The starting design was a 116-residue nanobody, modeled against a mostly helical surface of a PIN domain-containing protein from the TACK group.

Target: MSLILIDTNVFLELLLGRKRAEECERLLDLVSKGEIEAVVTHFSVHALEAILKDSEALILLLRNIQYSSGLYVYSTDLTEEEAIAIVSQKMGRDFDDSLQYYVAKKLGAECIVSFDKHFDGLDIPRVEPKHILERTRKR

Starting binder: EVQLVESGGGLVQPGRSLTLSCAASGFTIGDNVMGWYRQAPGKQRELVAAIIGGNTNYADSVKGRFTISRDNAKNSIYLQMNSLRPEDTALYYCAASGLFVPDKYWGQGTQVTVSS

Structure prediction before any mutation:
């Protein structure tokens, strides 16, 4: 199974119980069992903390990440983040999106799983959780 | 053994209030996603309210009238139901799951009937 990068808004959709939470939950269930290999950036984890401002939700998230056999956390270093910031400025792209793209390229992810259409048009496809689930079911 | 026990259902008149309780045993509610679901006769079970960490969400049909809450010391969740309507008539279930786990543990349910 090829690696996927899971964007911040997939976790946020689940944590806030939004209308697409079910497909996010089903995707993360497969990742937690090791049936799908996925990466989340440490940047996304910190962004979730800042958005939620909810220690109980954060503890719940961190525990579930730690016990998920198919989920890996990648942390960018300062040299990488400087390079990302330079590319973000030159390309006119948001830093957060540029960081996610950088990590996806570096780790060889086949796609970025996100509801954010700003990832459309890159040389890595953007898909939504339902697309991954449809592909997995046909196996 | 995991158990969820709902209580507080009954027959009430439209416009009145009712508080449902769900006592959990065999696990810590704070380590789980907790929610209230309801099923009217002939309809599918639907989400009413959920609490994930400190965040709550509600079905559109109950927003502003129902409040979910949690008491970690009593290992219990509650549903305060105000301004009840006949369409709120249903069997109400307490449910628990992990954050990344769609399978839920279900209570037996408590009946709420809203009628004149």

All structures and binding outcomes here were computed, and none was tested by experiment. Residues are numbered sequentially along each chain, not by an antibody scheme.

In CDR3, L99 and F100 lay against a largely hydrophobic patch of the target, with P102 beside target E25 and D29. In CDR2, I52, N55 and N57 rested on target L15, L16 and G17, while G54 and N55 made backbone hydrogen bonds to target D54. Salt bridges joined CDR1 D31 to target R63 and framework R70 to target E56.

The first mutant carried L99→D, replacing a leucine that touched target L14, L15, L60 and L61. With L99→D, predicted binding weakened sharply. The binder could not be placed reliably, probably because burying a carboxylate among leucines is costly.

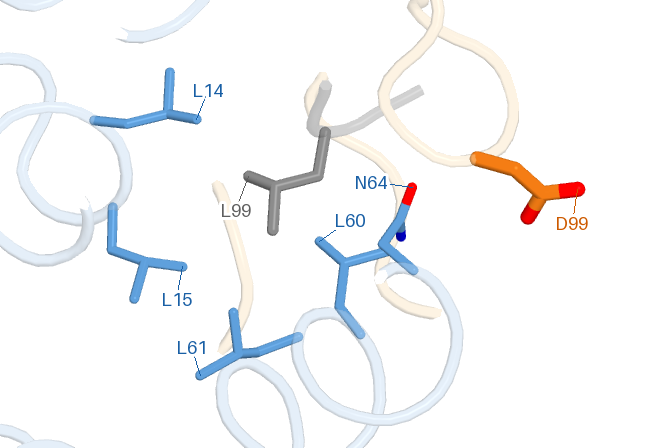
L99→D laid onto the earlier pose near target L14, L15, L60, L61 and N64, with the old side chain gray, the new one orange and target residues blue. In every panel, a dashed line is a polar contact in that particular model; the text counts only contacts that most of the models share.

N32→W and V101→R came together, at binder positions that had only grazed target L60 and E25, respectively. The takeaway for the pair was that modeled binding deteriorated badly. No dependable pose emerged, and the two effects could not be separated.

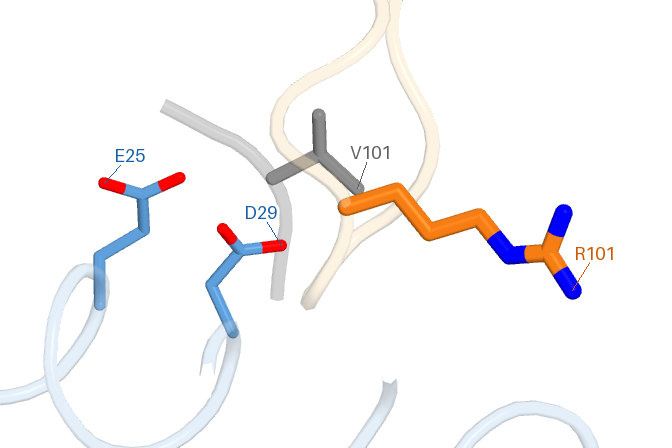
V101→R beside target E25 and D29.

G54→S gave a side chain to the CDR2 glycine whose backbone bonded to target D54. Of the running best and this mutant, neither was the better predicted binder. Serine kept that bond and added another to D54, perhaps only trading away one to water. Glycine stayed.

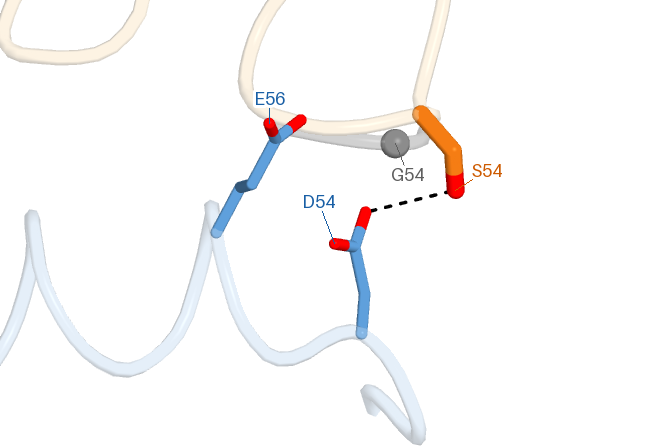
G54→S with target D54 and E56.

N57→D and L99→F changed the asparagine resting on target G17 and the leucine lying among the target's leucines. This binder was expected to bind far less avidly than the running best. Its placement was uncertain; the larger ring, the new charge or both could have been responsible.

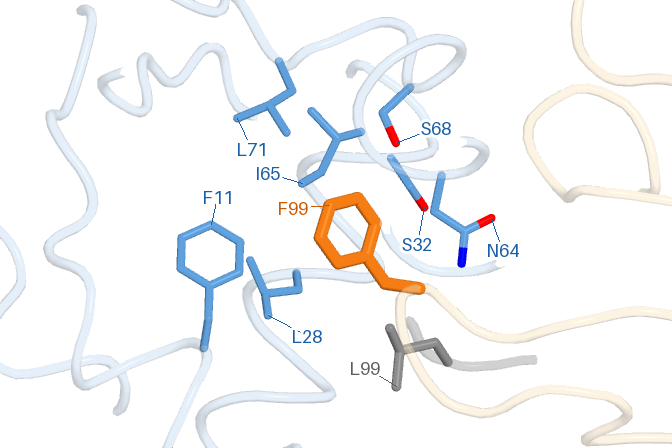
L99→F with target F11, L28, S32, N64, I65, S68 and L71.

V33→L altered a CDR1 residue that brushed target L60, and the accompanying F100→Y altered the ring that met target F11, L14, L28, L61, N64 and I65. The computed call was much worse. There was no trustworthy pose. A hydroxyl may have suited that nonpolar patch poorly, but neither replacement was tried alone.

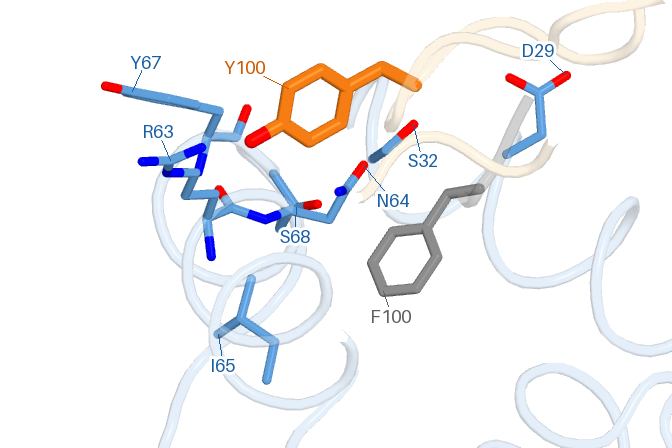
F100→Y overlaid on the earlier pose, near target residues including D29, S32, N64 and I65.

N32→L changed only the CDR1 asparagine at the edge of target L60. From what the model said, it likely diminished binding greatly. The binder lost its defined position, which so faint a contact did not explain; the asparagine may have helped shape its own loop.

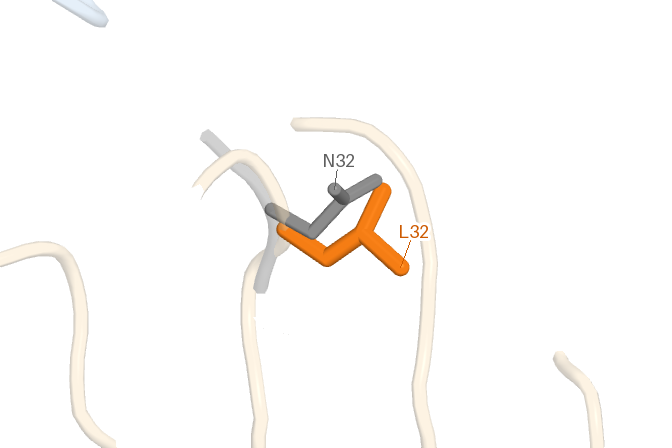
N32→L, with no target residue near enough to draw.

N55→L was paired with V101→Y. The asparagine had touched target L16 and made a backbone hydrogen bond to D54, while the valine had skimmed target E25. With both replacements, predicted binding improved, and this mutant became the running best. L55 lay against target D54 and A57, Y101 met target S32 and hydrogen-bonded to the backbone of Y67, and binder N57 gained contact with target L16. Added packing in either loop could have helped.

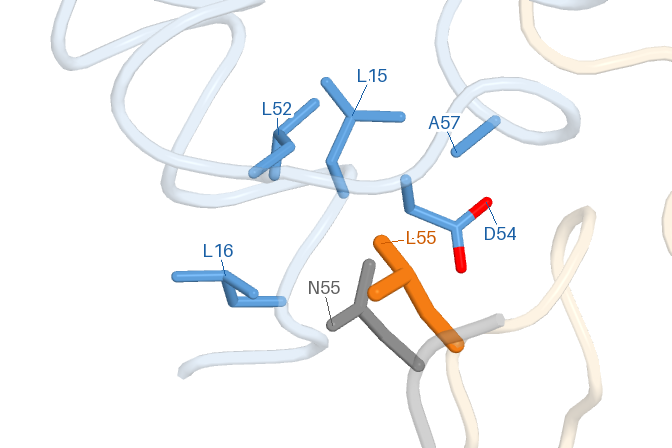
N55→L among target L15, L16, L52, D54 and A57.

K104→N removed a CDR3 lysine that only just reached target E25. The takeaway was a steep deterioration in modeled binding. No reliable pose remained, suggesting that the positive charge mattered near this acidic stretch even without close contact.

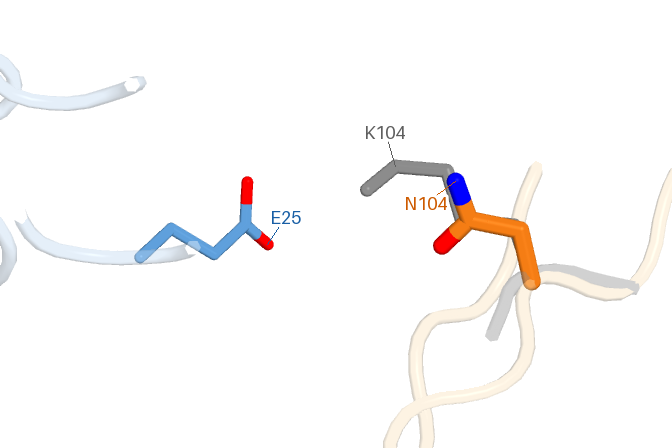
K104→N superimposed on the earlier pose beside target E25.

D31→S replaced the CDR1 aspartate paired with target R63. Of the running best and this mutant, the better predicted binder was the running best, by far. The mutant found no settled position, plausibly because a neutral serine could not replace the salt bridge.

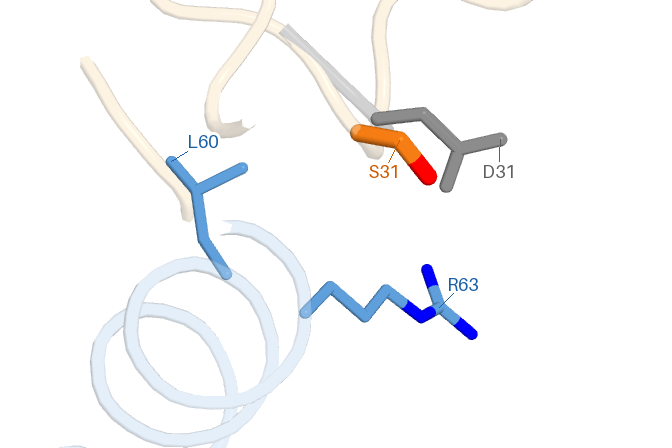
D31→S laid onto the earlier pose near target L60 and R63.

Y101→Q exchanged the tyrosine that contacted target S32 and the Y67 backbone. This binder was expected to bind more avidly than the running best, and took its place. Q101 only brushed target E25, D29, S32 and N64, so its contacts did not explain the gain. A flexible polar side chain may simply have been easier to accommodate on this polar rim.

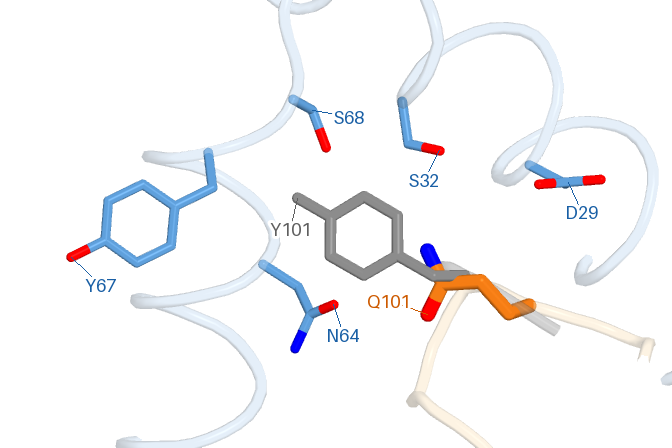
Y101→Q with target D29, S32, N64, Y67 and S68.

K104→S changed the lysine that by now formed a salt bridge with target E25. The computed call was much worse. As with asparagine, the pose became unreliable, consistent with a need for the charge.

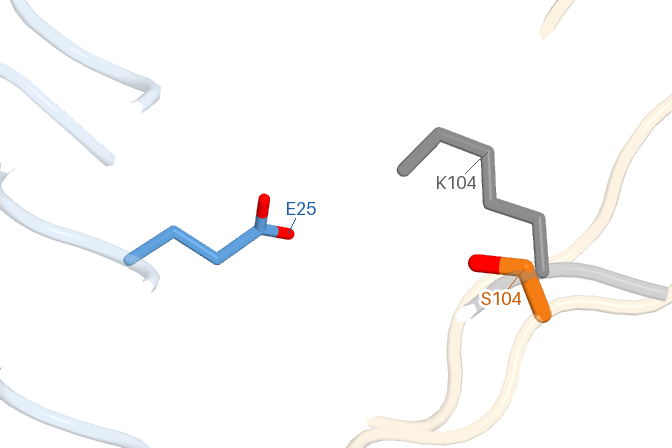
K104→S overlaid on the earlier pose next to target E25.

F100→L replaced the ring spanning target F11, L14, L28, S32, L61, N64 and I65, at a position whose backbone also bonded to that of target D29. According to the model, it likely diminished binding severely. No convincing complex resulted. Leucine, though hydrophobic, presumably lacked the size and flat face to fill the site.

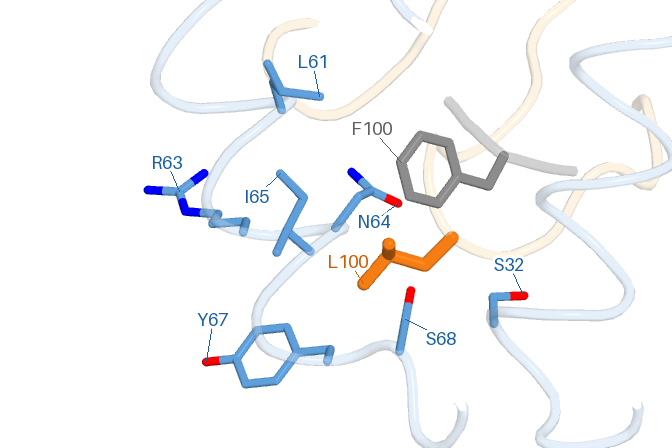
F100→L laid onto the earlier pose, with target residues including S32, L61, N64 and I65.

L55→N restored the starting residue where leucine had lain against target D54 and A57. With L55→N, predicted binding weakened greatly. The asparagine made only glancing contact with target L15, L16 and D54. This isolated the value of L55, at least alongside Q101, and suggested that its closer packing mattered.

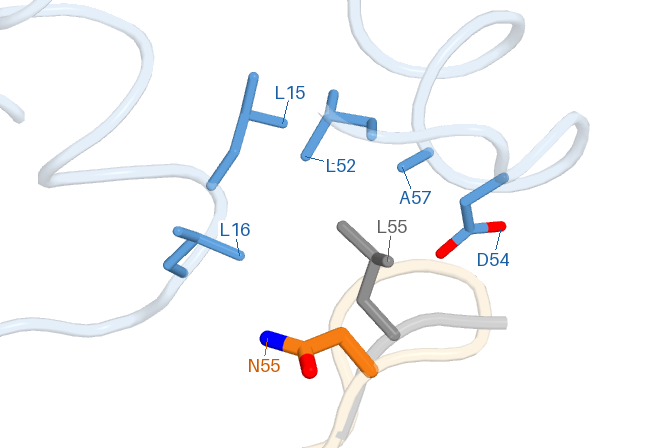
L55→N among target L15, L16, L52, D54 and A57.

G54→K put lysine in place of the glycine bonded through its backbone to target D54. The takeaway was that computed binding deteriorated markedly. The binder had no secure placement, despite the acidic target residues nearby. Since serine had been tolerated, lysine's length or charge was a likelier cause than the loss of glycine itself.

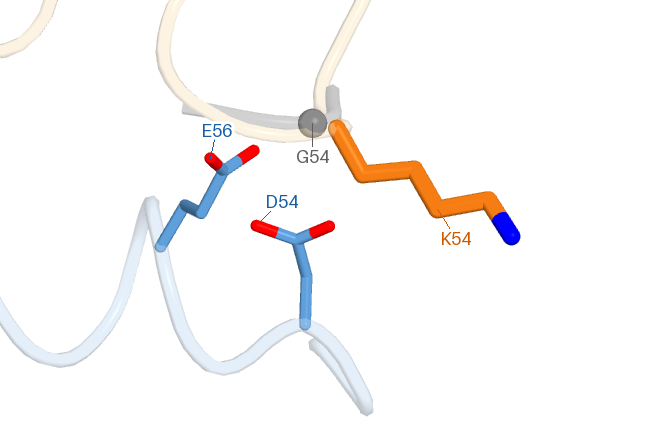
G54→K superimposed on the earlier pose near target D54 and E56.

P102→T replaced the CDR3 proline resting on target E25 and D29. Of the running best and this mutant, the better predicted binder was the mutant, which was carried forward. T102 kept those contacts, reached target R26 and hydrogen-bonded to D29. Binder F100 traded its packing against target S32 for a backbone hydrogen bond, and binder N57 lost target L16. The gain plausibly came from offering the aspartate a hydrogen-bond donor, which proline lacks.

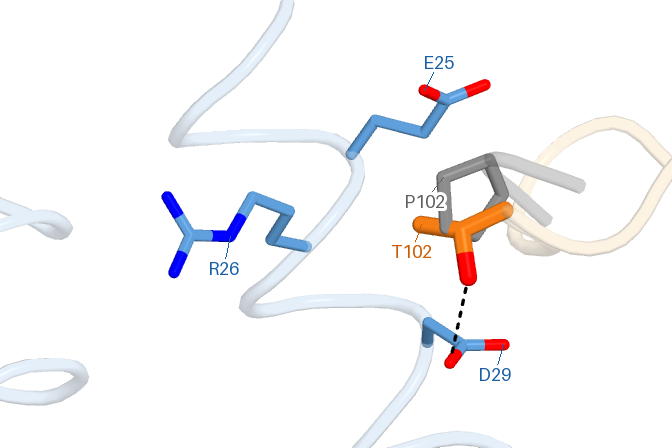
P102→T with target E25, R26 and D29.

L99→S shortened the leucine then touching target L14, L15, L61 and N64. This binder was expected to bind much less avidly than the running best. It could not be positioned with confidence. Taken with the aspartate result, this suggested that losing nonpolar bulk was costly even without adding a charge.

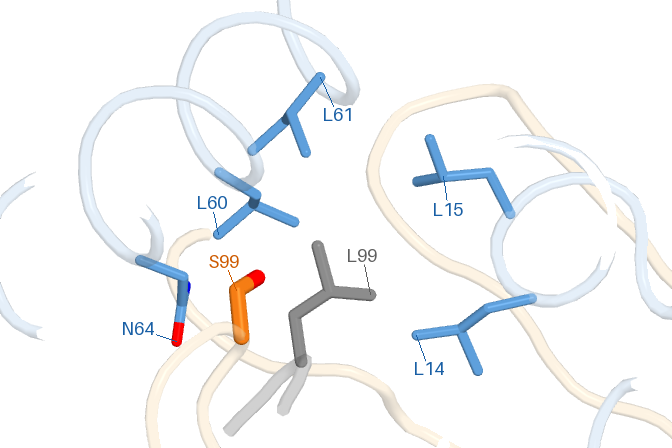
L99→S overlaid on the earlier pose near target L14, L15, L60, L61 and N64.

G53→A added a methyl group to a CDR2 glycine that skirted target D54, E56, A57 and L60. The computed call was worse. A53 settled against target E56 and A57, and binder L99 regained target L60. However, binder L55 lost its packing with target D54, and F100 its bond to target S32. The methyl may have nudged the binder out of a better fit.

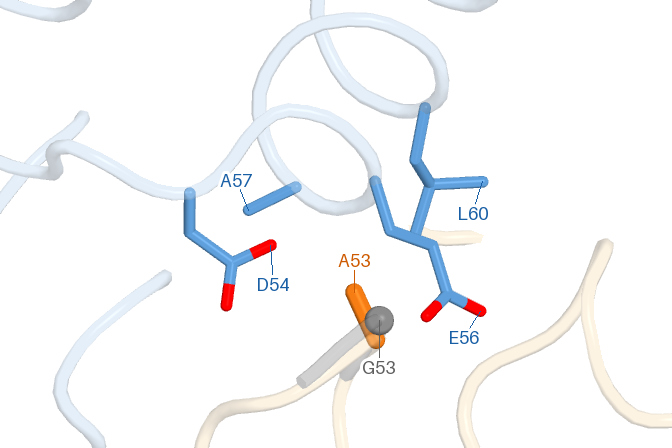
G53→A with target D54, E56, A57 and L60.

G30→I enlarged a CDR1 glycine that scarcely reached target L60. From what the model said, it likely had no effect on binding, and glycine was kept. Binder N57 recovered contact with target L16, but the isoleucine still only grazed L60, probably sitting too far out to contribute.

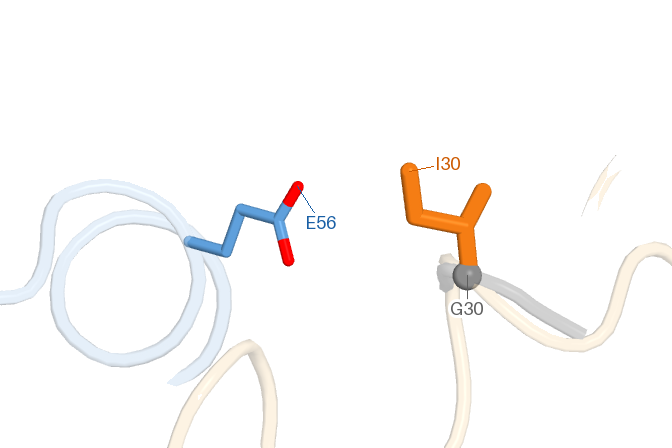
G30→I with target E56.

The best design overall carried N55→L, V101→Q and P102→T relative to the start, and ranked far above it in predicted binding, with a confidently modeled interface.

Final binder: EVQLVESGGGLVQPGRSLTLSCAASGFTIGDNVMGWYRQAPGKQRELVAAIIGGLTNYADSVKGRFTISRDNAKNSIYLQMNSLRPEDTALYYCAASGLFQTDKYWGQGTQVTVSS

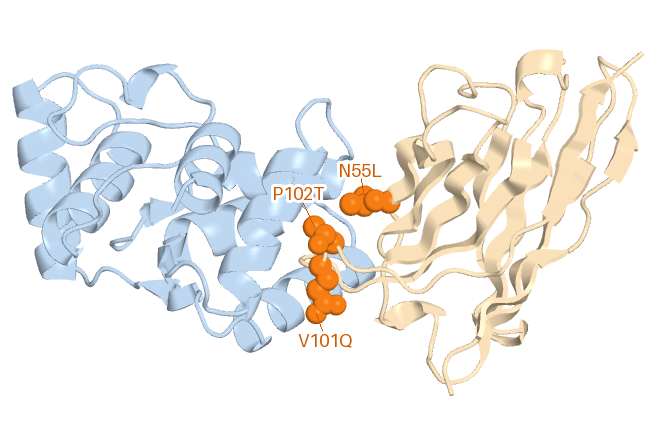
The final complex, with the target pale blue, the binder pale orange and the side chains that differ from the start as orange spheres.

Against this target, the predictions favored a hydrophobic CDR3 center: leucine at binder position 99 against target L14, L15 and L61, and phenylalanine at 100 reaching F11, L28 and I65. Around it they favored complementary charges, with binder D31 facing target R63 and K104 facing target E25; the bridge from binder R70 to target E56 persisted but was never varied. They also preferred leucine at 55 against target D54 and A57, glutamine over tyrosine at 101, and a hydrogen-bonding threonine at 102 beside target D29. The changes they disfavored were small polar or acidic residues at 99, a smaller aliphatic residue at 100, neutralizing 31 or 104, and replacing N32 with a bulky hydrophobe. In CDR2, the modeled fit was best with glycine kept at 53 and glycine or serine at 54.